# A nanobody at a strand edge of V-type ATP synthase subunit E

An aspartate on a helix marked one end of the modelled nanobody site on subunit E of the Clostridium V-type ATP synthase. Beside the helix ran a β-strand, and beyond the strand lay an acidic loop. All structures and binding effects described here came from calculation rather than experiment.

Target sequence: MSNITGLTNKIIEDAKVSSKEIMDDAKKKEKIIIDEKVSIAENERKLILSKAEEESKVRAGRIISNANLQVRDMKLSAKIEVLDNVFNAAVEELSRMTGGELLNFIKNTILLLDIDGDEEIIVGENEDRVTTEFINEINKELNAKGKLGKIKLSQKRIKIKGGYILAKNGIEINNTFESRVKSLRDDMEAEVAKVLFS

Starting nanobody: QVQLVESGGGLVQPGGSLRLSCAASGFTISSYSMTWVRQAPGKGPEWIAVIQERIVYTRTDSTKGRFTISRDNAKNTLYLQMTSLKPEDTALYYCAKAKSRFLRVEILYRGPGTQVTVSS

The predicted pose of the binder on its target:
């Protein structure tokens, strides 16, 4: 009876030790698997955050660069507007020319043009100083130059600040103040900008 | 050694706009009459506009005020601004050094041209 009891107790204790070893090994393997999964997740998290930080820096740089370009474009646009106003003011100052000065301008420029002398002259809506009598004077001088001397004052009027247009057979010669100032602007814009914005 | 080189042509839809450029070398464009001329397929050449000193001559019967000639004397470059383009504006466009007499335009030198095609 004591030898059977001793052997029975040894079998039970050996089973308890083996069971504990199996459980301890299983817990050890569980911990290794969890730690590996956590490590992989931590590395993925770090990679995602690092990439997001790099992309954020690139995006911020693009936003700032675009804003600087927009500011530069706004300043350029404002300078162009000021230049437009300066040359429009030049047209306005020409429009304040005296009647005598205007009539001399029209006559002298027509006489220098390479024209036939039978064109129609078109003037501004509010231009009362260009009369049939003045046109007759021009025609006399055109005749003296060997041209036709048949310029006609048009009943058609146009919205201009001053000057004139000569028209014949679908051809217009534009000698308005607006056109002349625009042509002058092509030569002088850089100089004027330097004076205004230096 | 006069040279005129046009650029800015291409395909554009009706109602569109183009700006043609003509770079000149071997002479100063501000010292001469400069013109834009176009030639449509099967048609003769048609001058469009002339700039001489500060006076602009424009053919209004075919362009109806849609085209504007200008120049940049500092760049020695002539321009043609074209707006509201129509299929009938399809042509070879070239710039030329010209002589104007009694509203006649005589071509002295021309460039090779730039094709403008207006099609949907």
């Amino acid at each position: 009876m004591s030898n059977i009891t001793g052997l029975t107790n040894k079998i039970i204790e050996d089973a308890k030790v083996s069971s504990k070893e199996i459980m301890d090994d299983a817990k050890k393997k569980e911990k290794i698997i969890i730690d590996e999964k956590v490590s992989i997740a931590e590395n993925e998290r770090k990679l995602i955050l690092s990439k997001a930080e790099e992309e954020s820096k690139v995006r911020a740089g693009r936003i700032i660069s675009n804003a600087n370009l927009q500011v530069r474009d706004m300043k350029l646009s404002a300078k162009i507007e000021v230049l437009d106003n300066v040359f429009n003011a030049a047209v306005e100052e020409l429009s304040r020319m005296t009647g005598g000065e205007l009539l001399n301008f029209i006559k002298n420029t027509i006489l220098l043009l390479d024209i036939d002398g039978d064109e129609e002259i078109i003037v501004g809506e509010n231009e009362d100083r260009v009369t049939t009598e003045f046109i007759n004077e021009i025609n006399k001088e055109l005749n003296a130059k060997g041209k036709l001397g048949k310029i006609k004052l048009s009943q058609k009027r146009i919205k201009i600040k001053g000057g004139y247009i000569l028209a014949k057979n679908g051809i217009e010669i534009n000698n308005t103040f607006e056109s002349r100032v625009k042509s002058l602007r092509d030569d002088m814009e850089a100089e004027v900008a330097k004076v205004l914005f230096s | 050694q006069v040279q005129l080189v046009e650029s800015g042509g291409g395909l554009v839809q009706p109602g569109g706009s183009l700006r043609l450029s003509c770079a000149a070398s071997g002479f100063t464009i501000s010292s001469y009459s400069m013109t834009w001329v176009r030639q449509a397929p099967g048609k003769g050449p048609e001058w469009i506009a002339v700039i001489q000193e500060r006076i602009v001559y424009t053919r209004t019967d075919s362009t109806k005020g849609r085209f504007t000639i200008s120049r940049d004397n500092a760049k020695n470059t002539l321009y043609l601004q074209m707006t509201s383009l129509k299929p009938e504006d399809t042509a070879l466009y070239y710039c030329a050094k010209a002589k104007s007499r009694f509203l006649r335009v005589e071509i002295l030198y021309r460039g090779p041209g730039t094709q403008v095609t207006v099609s949907s």

Residues are numbered sequentially along each chain, not by an antibody scheme. The aspartate, target D187, met binder R54 and N73. Binder V56, T58 and T60 paired their backbone with that of target N174, E172 and G170, while CDR3 reached the target loop around D114. Each mutant was compared with the reference, meaning the best design up to that point.

## CDR3 and the acidic loop

The first swap, L103H, replaced a CDR3 leucine that rested against target I171. Introduced into this binder, it was predicted to be neutral for binding. The histidine hydrogen-bonded to target D116 and lay against K168, while binder D61 lost its packing against target G170. The new polar contact may simply have offset the lost hydrophobic one. The starting design remained the reference.

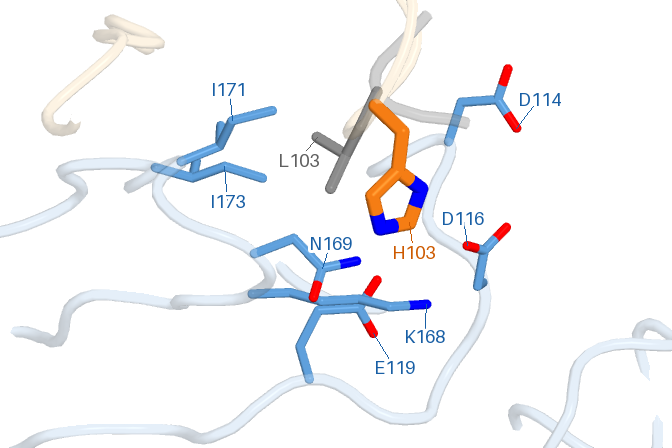
L103H, with the old side chain in gray, the new one in orange, and target residues including D116, K168 and I171 in blue. Dashes in these pictures mark polar contacts in a single prediction; the discussion ignores those that don't recur across predictions.

F102R changed the neighboring phenylalanine, which leaned on target I115 and hydrogen-bonded through its backbone to D114. With this swap, predicted binding improved. The arginine formed salt bridges with target D114 and D116, and its backbone paired with that of D114. A positive charge probably suited this acidic loop better than an aromatic ring did. The mutant became the reference.

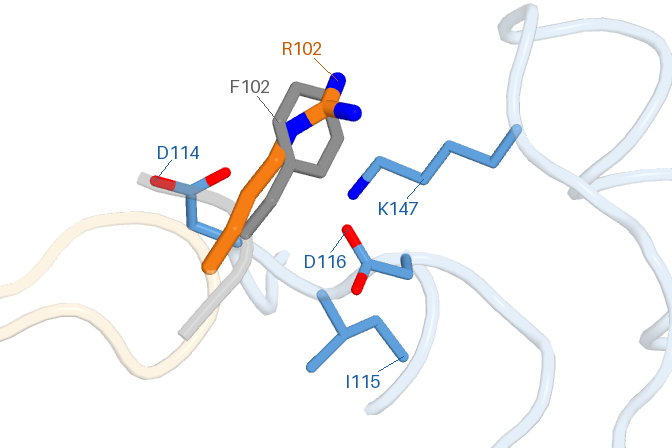
F102R beside target D114, I115, D116 and K147.

## Along the target strand and its margins

Y57R replaced a CDR2 tyrosine that lay against target I173. The binder carrying it fell far short of the reference in computed binding and was set aside. It could not be placed on the target with confidence, so its contacts were unknown. An aromatic ring can cover an isoleucine with a broad nonpolar face, which a flexible, charged arginine probably could not reproduce.

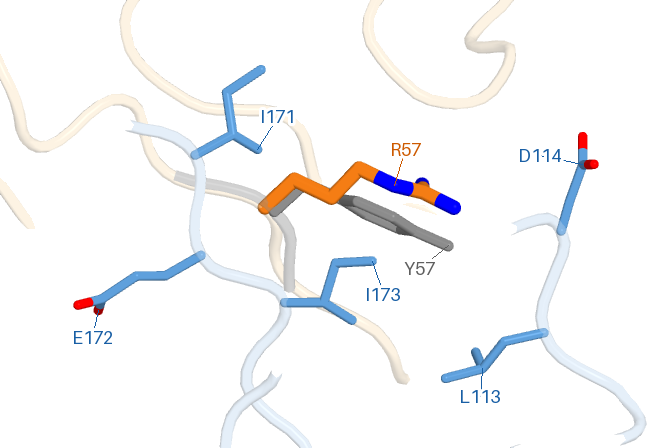
Y57R with target L113, D114 and I171 to I173.

T58E altered a threonine whose backbone was hydrogen-bonded to that of target E172. This variant was one to drop, with weaker predicted binding. No reliable bound arrangement emerged. The glutamate may have been repelled by E172, and the swap also removed a β-branched residue well suited to an extended strand.

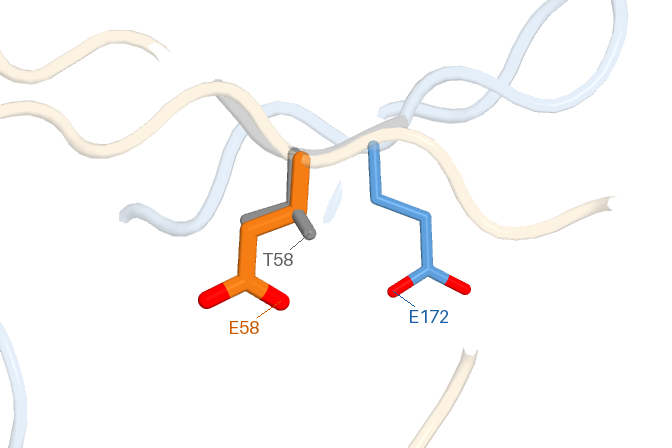
T58E next to target E172.

I55N changed an isoleucine that had touched target L113 in the starting design and sat against N175 in the reference. The swap was a large setback for modelled binding and left no trustworthy complex to inspect. Asparagine is close to isoleucine in size but polar, so the loss of nonpolar packing was a plausible cause.

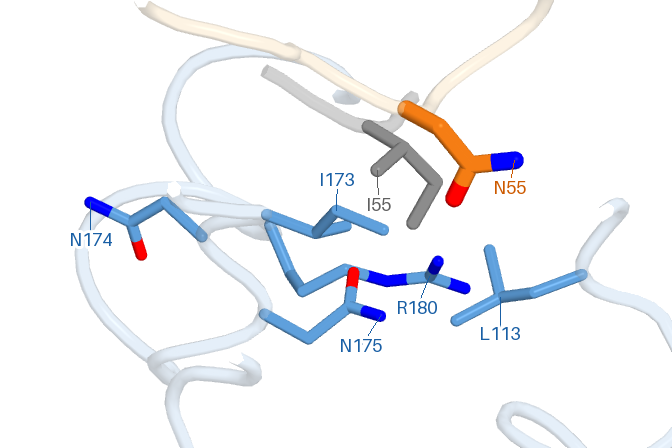
I55N among target L113, I173, N174, N175 and R180.

V56E replaced the valine whose backbone paired with target N174. With glutamate there, predicted binding weakened sharply, and the binder's position became uncertain. Backbone pairing still depends on side chains: valine favors an extended conformation, whereas glutamate favors it less and is costly to shield from water. Either effect could have contributed.

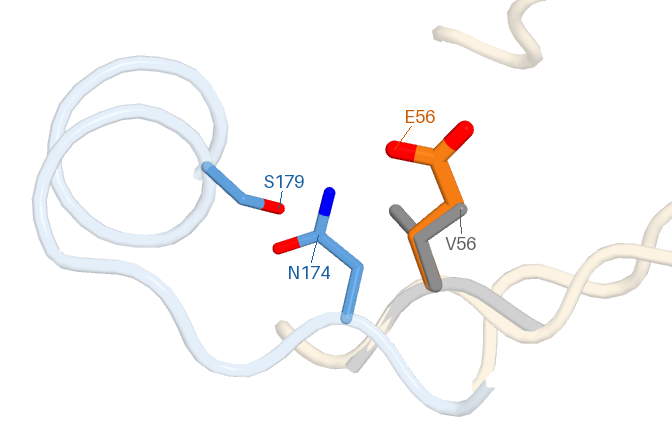
V56E near target N174 and S179.

I55H put a histidine in place of the isoleucine resting on target N175. This mutant underperformed the reference by a wide predicted margin, with no dependable docking geometry. As with asparagine, a polar side chain seemed a poor substitute at this position, and the flat ring may also have fitted badly.

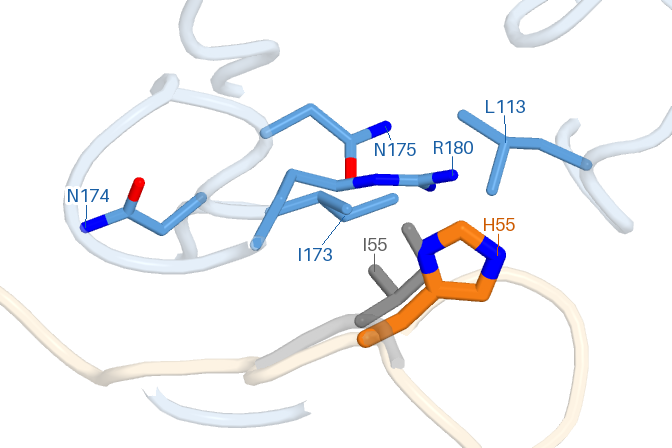
I55H among target L113, I173, N174, N175 and R180.

Over in CDR3, R101K exchanged an arginine that only grazed target D114. The variant brought no gain and no loss in computed binding. Lysine made the same marginal contact and kept the charge, which suggested that little depended on arginine's particular shape. The reference retained R101.

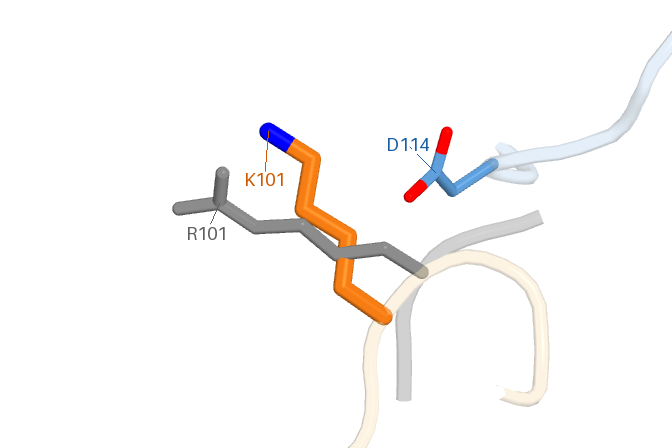
R101K beside target D114.

V56H returned to the valine paired with target N174. Introduced into the binder, histidine was a severe setback for predicted binding, and no convincing complex was obtained. Since a largely uncharged ring fared poorly just as glutamate had, negative charge alone was unlikely to be the problem. The position appeared to prefer a compact, strand-forming residue.

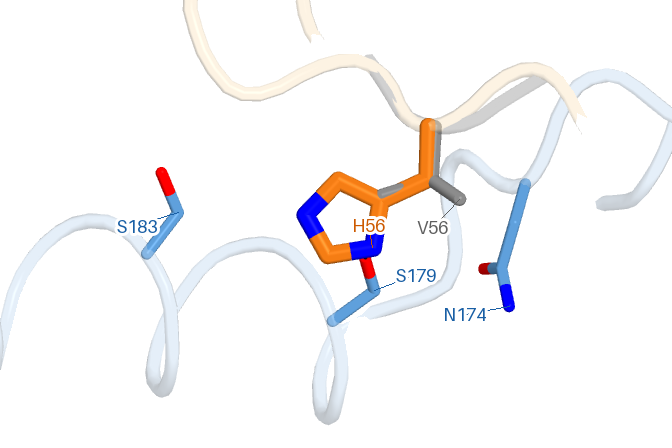
V56H with target N174, S179 and S183.

I55L replaced the isoleucine against target N175 with its isomer. With this swap, modelled binding weakened, though less than with asparagine or histidine. Leucine still lay against N175, so the contacts did not explain the loss. Taken together, the swaps at this position suggested that nonpolar character mattered and that isoleucine's β-branched shape added something further. The reference still carried only F102R.

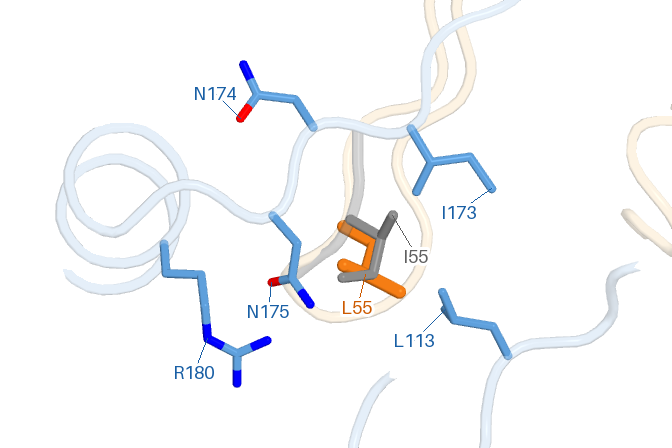
I55L among target L113, I173, N174, N175 and R180.

## The helix face and the start of the strand

R54L replaced a CDR2 arginine that formed a salt bridge with target D187, hydrogen-bonded to the backbone of S183, and lay along S183 and L184. The binder carrying it far outperformed the reference in predicted binding. Leucine gave up the polar interactions, kept the packing against S183 and L184, and added contact with target R180.

An exposed salt bridge often yields little net energy, because its partners must shed water and lose mobility. A shorter, nonpolar side chain probably settled against the helix at lower cost. R54L/F102R became the reference.

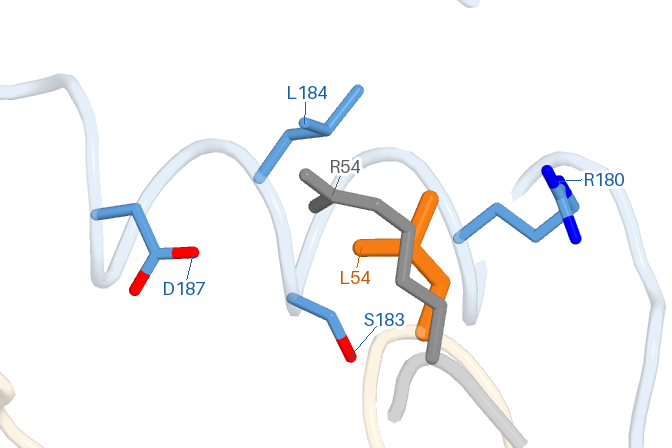
R54L against target R180, S183, L184 and D187.

R59S shortened a CDR2 arginine that made only glancing contact with target G170 and I171. This variant was dropped, as its computed binding was far worse. Serine still brushed G170 but no longer reached I171, and binder D61 lost its packing against G170. That packing had also vanished in L103H without penalty, so the contacts did not readily account for so large an effect. The arginine may have supported the local structure or complemented the acidic surroundings.

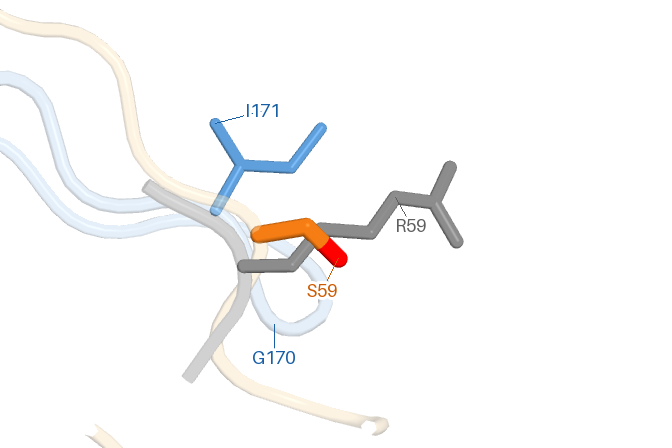
R59S near target G170 and I171.

## Across the CDR loops

S100M changed a CDR3 serine at the very edge of contact with target D114. Introduced into this binder, it was a predicted improvement. Methionine touched D114 just as lightly, and binder R102 lost a backbone hydrogen bond to that residue, so the contacts offered no explanation. An effect on the shape of CDR3 was one possibility. The swap was carried forward, making R54L/S100M/F102R the reference.

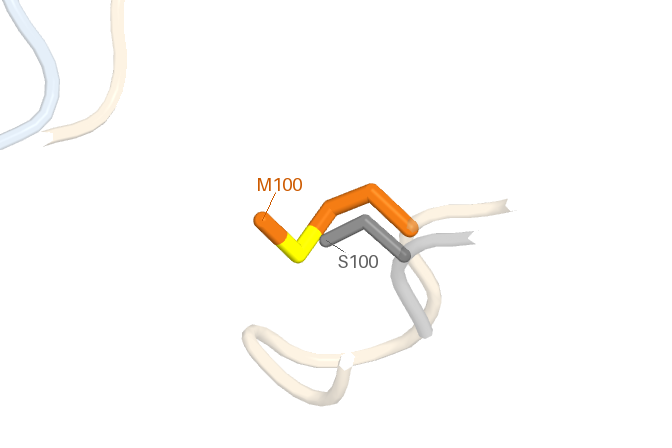
S100M, with no target residue close enough to be drawn.

V56P placed proline where valine paired with the backbone of target N174. With it, predicted binding weakened greatly. A backbone hydrogen bond to N174 survived, but binder L54 lost its packing against target R180, as did binder L103 against target I173. Proline lacks an amide hydrogen and restricts the backbone, so it may have distorted the paired strand and shifted contacts on either side. Valine stayed.

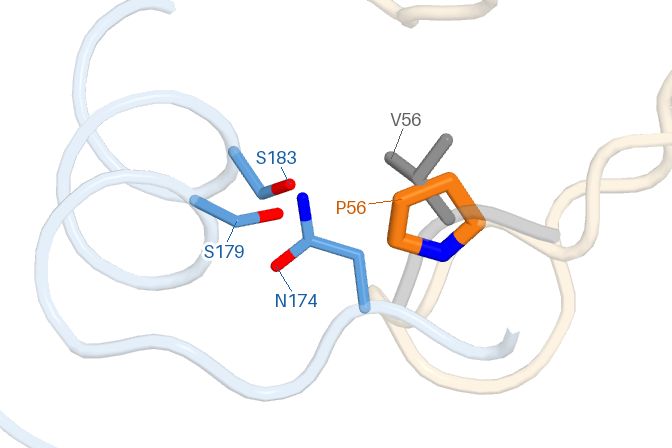
V56P with target N174, S179 and S183.

Y32N replaced a CDR1 tyrosine that had no consistent contact with the target. The mutant roughly matched the reference in modelled binding and was not adopted. Asparagine made no lasting contact either, as would be expected for a position outside the interface.

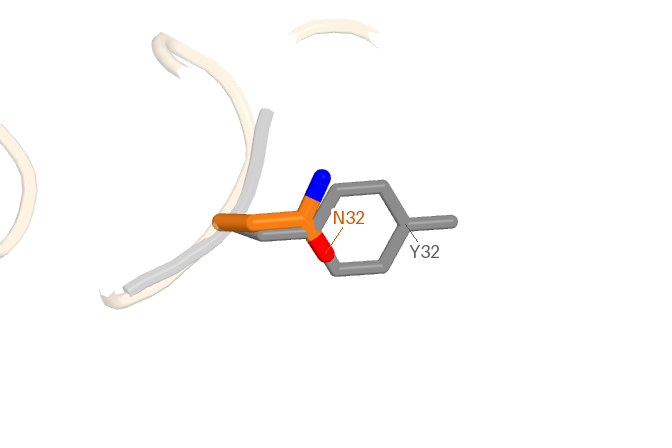
Y32N, with no target residue near enough to be shown.

E53Q removed the charge from a CDR2 glutamate that skimmed target S183. The variant offered neither gain nor loss in predicted binding. Glutamine stayed in similarly faint contact with S183, suggesting that this charge mattered little to recognition. E53 was retained.

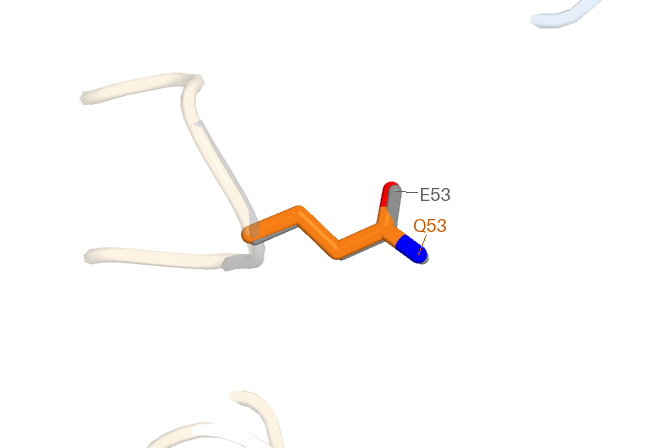
E53Q, with no target residue within drawing distance.

S30R lengthened a CDR1 serine that made no persistent target contact. Introduced into the binder, it was computed to be a neutral change. The arginine formed a salt bridge with target D187, and binder I55 regained a contact with target N175 that had lapsed in the reference. As with R54L, the result suggested that an arginine reaching D187 did not necessarily add much. The swap was not kept.

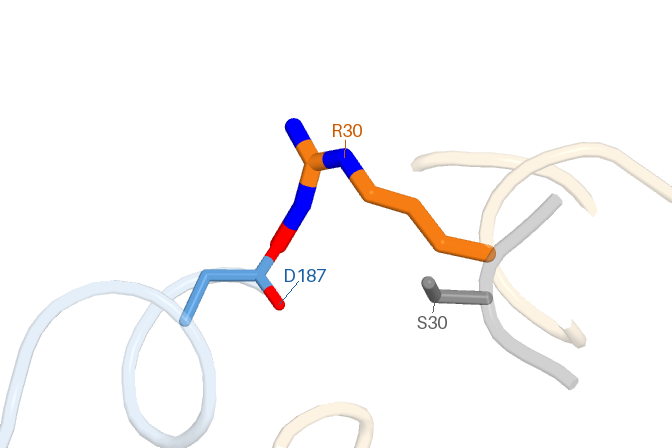
S30R beside target D187.

## The interface as a whole

The best design was R54L/S100M/F102R. Its predicted binding was far better than that of the starting nanobody, and its interface was modelled with confidence.

Final nanobody: QVQLVESGGGLVQPGGSLRLSCAASGFTISSYSMTWVRQAPGKGPEWIAVIQELIVYTRTDSTKGRFTISRDNAKNTLYLQMTSLKPEDTALYYCAKAKMRRLRVEILYRGPGTQVTVSS

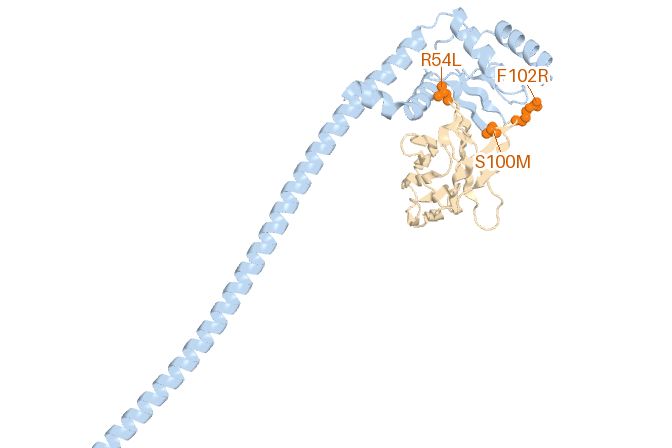
The whole final complex, with the target in pale blue, the binder in pale orange, and the side chains changed by R54L/S100M/F102R as orange spheres.

The predictions favored a binder that extended the target's strand through backbone pairing, with binder V56 opposite target N174, T58 opposite E172, and T60 and D61 at G170. Nonpolar and aromatic side chains covered the strand's isoleucines: binder W47 and L103 lay on target I171, and Y57 and L103 on I173. In CDR2, the β-branched I55, V56 and T58, the aromatic Y57 and the long, basic R59 were preferred to every replacement tried.

The two flanks called for different chemistry. The acidic loop favored arginine at binder position 102, bridging target D114 and D116, and methionine was preferred nearby at position 100 for reasons that remained unclear. The helix favored leucine at binder position 54, against target R180, S183 and L184, while the binder's framework residues R71 and N73 engaged D186 and D187.

The predictions argued against polar residues at binder positions 55 and 56, proline at 56, arginine at 57, glutamate at 58 and shortening the side chain at 59 to serine. They were indifferent to the swaps tried at 30, 32, 53, 101 and 103, even where these added a hydrogen bond or a salt bridge.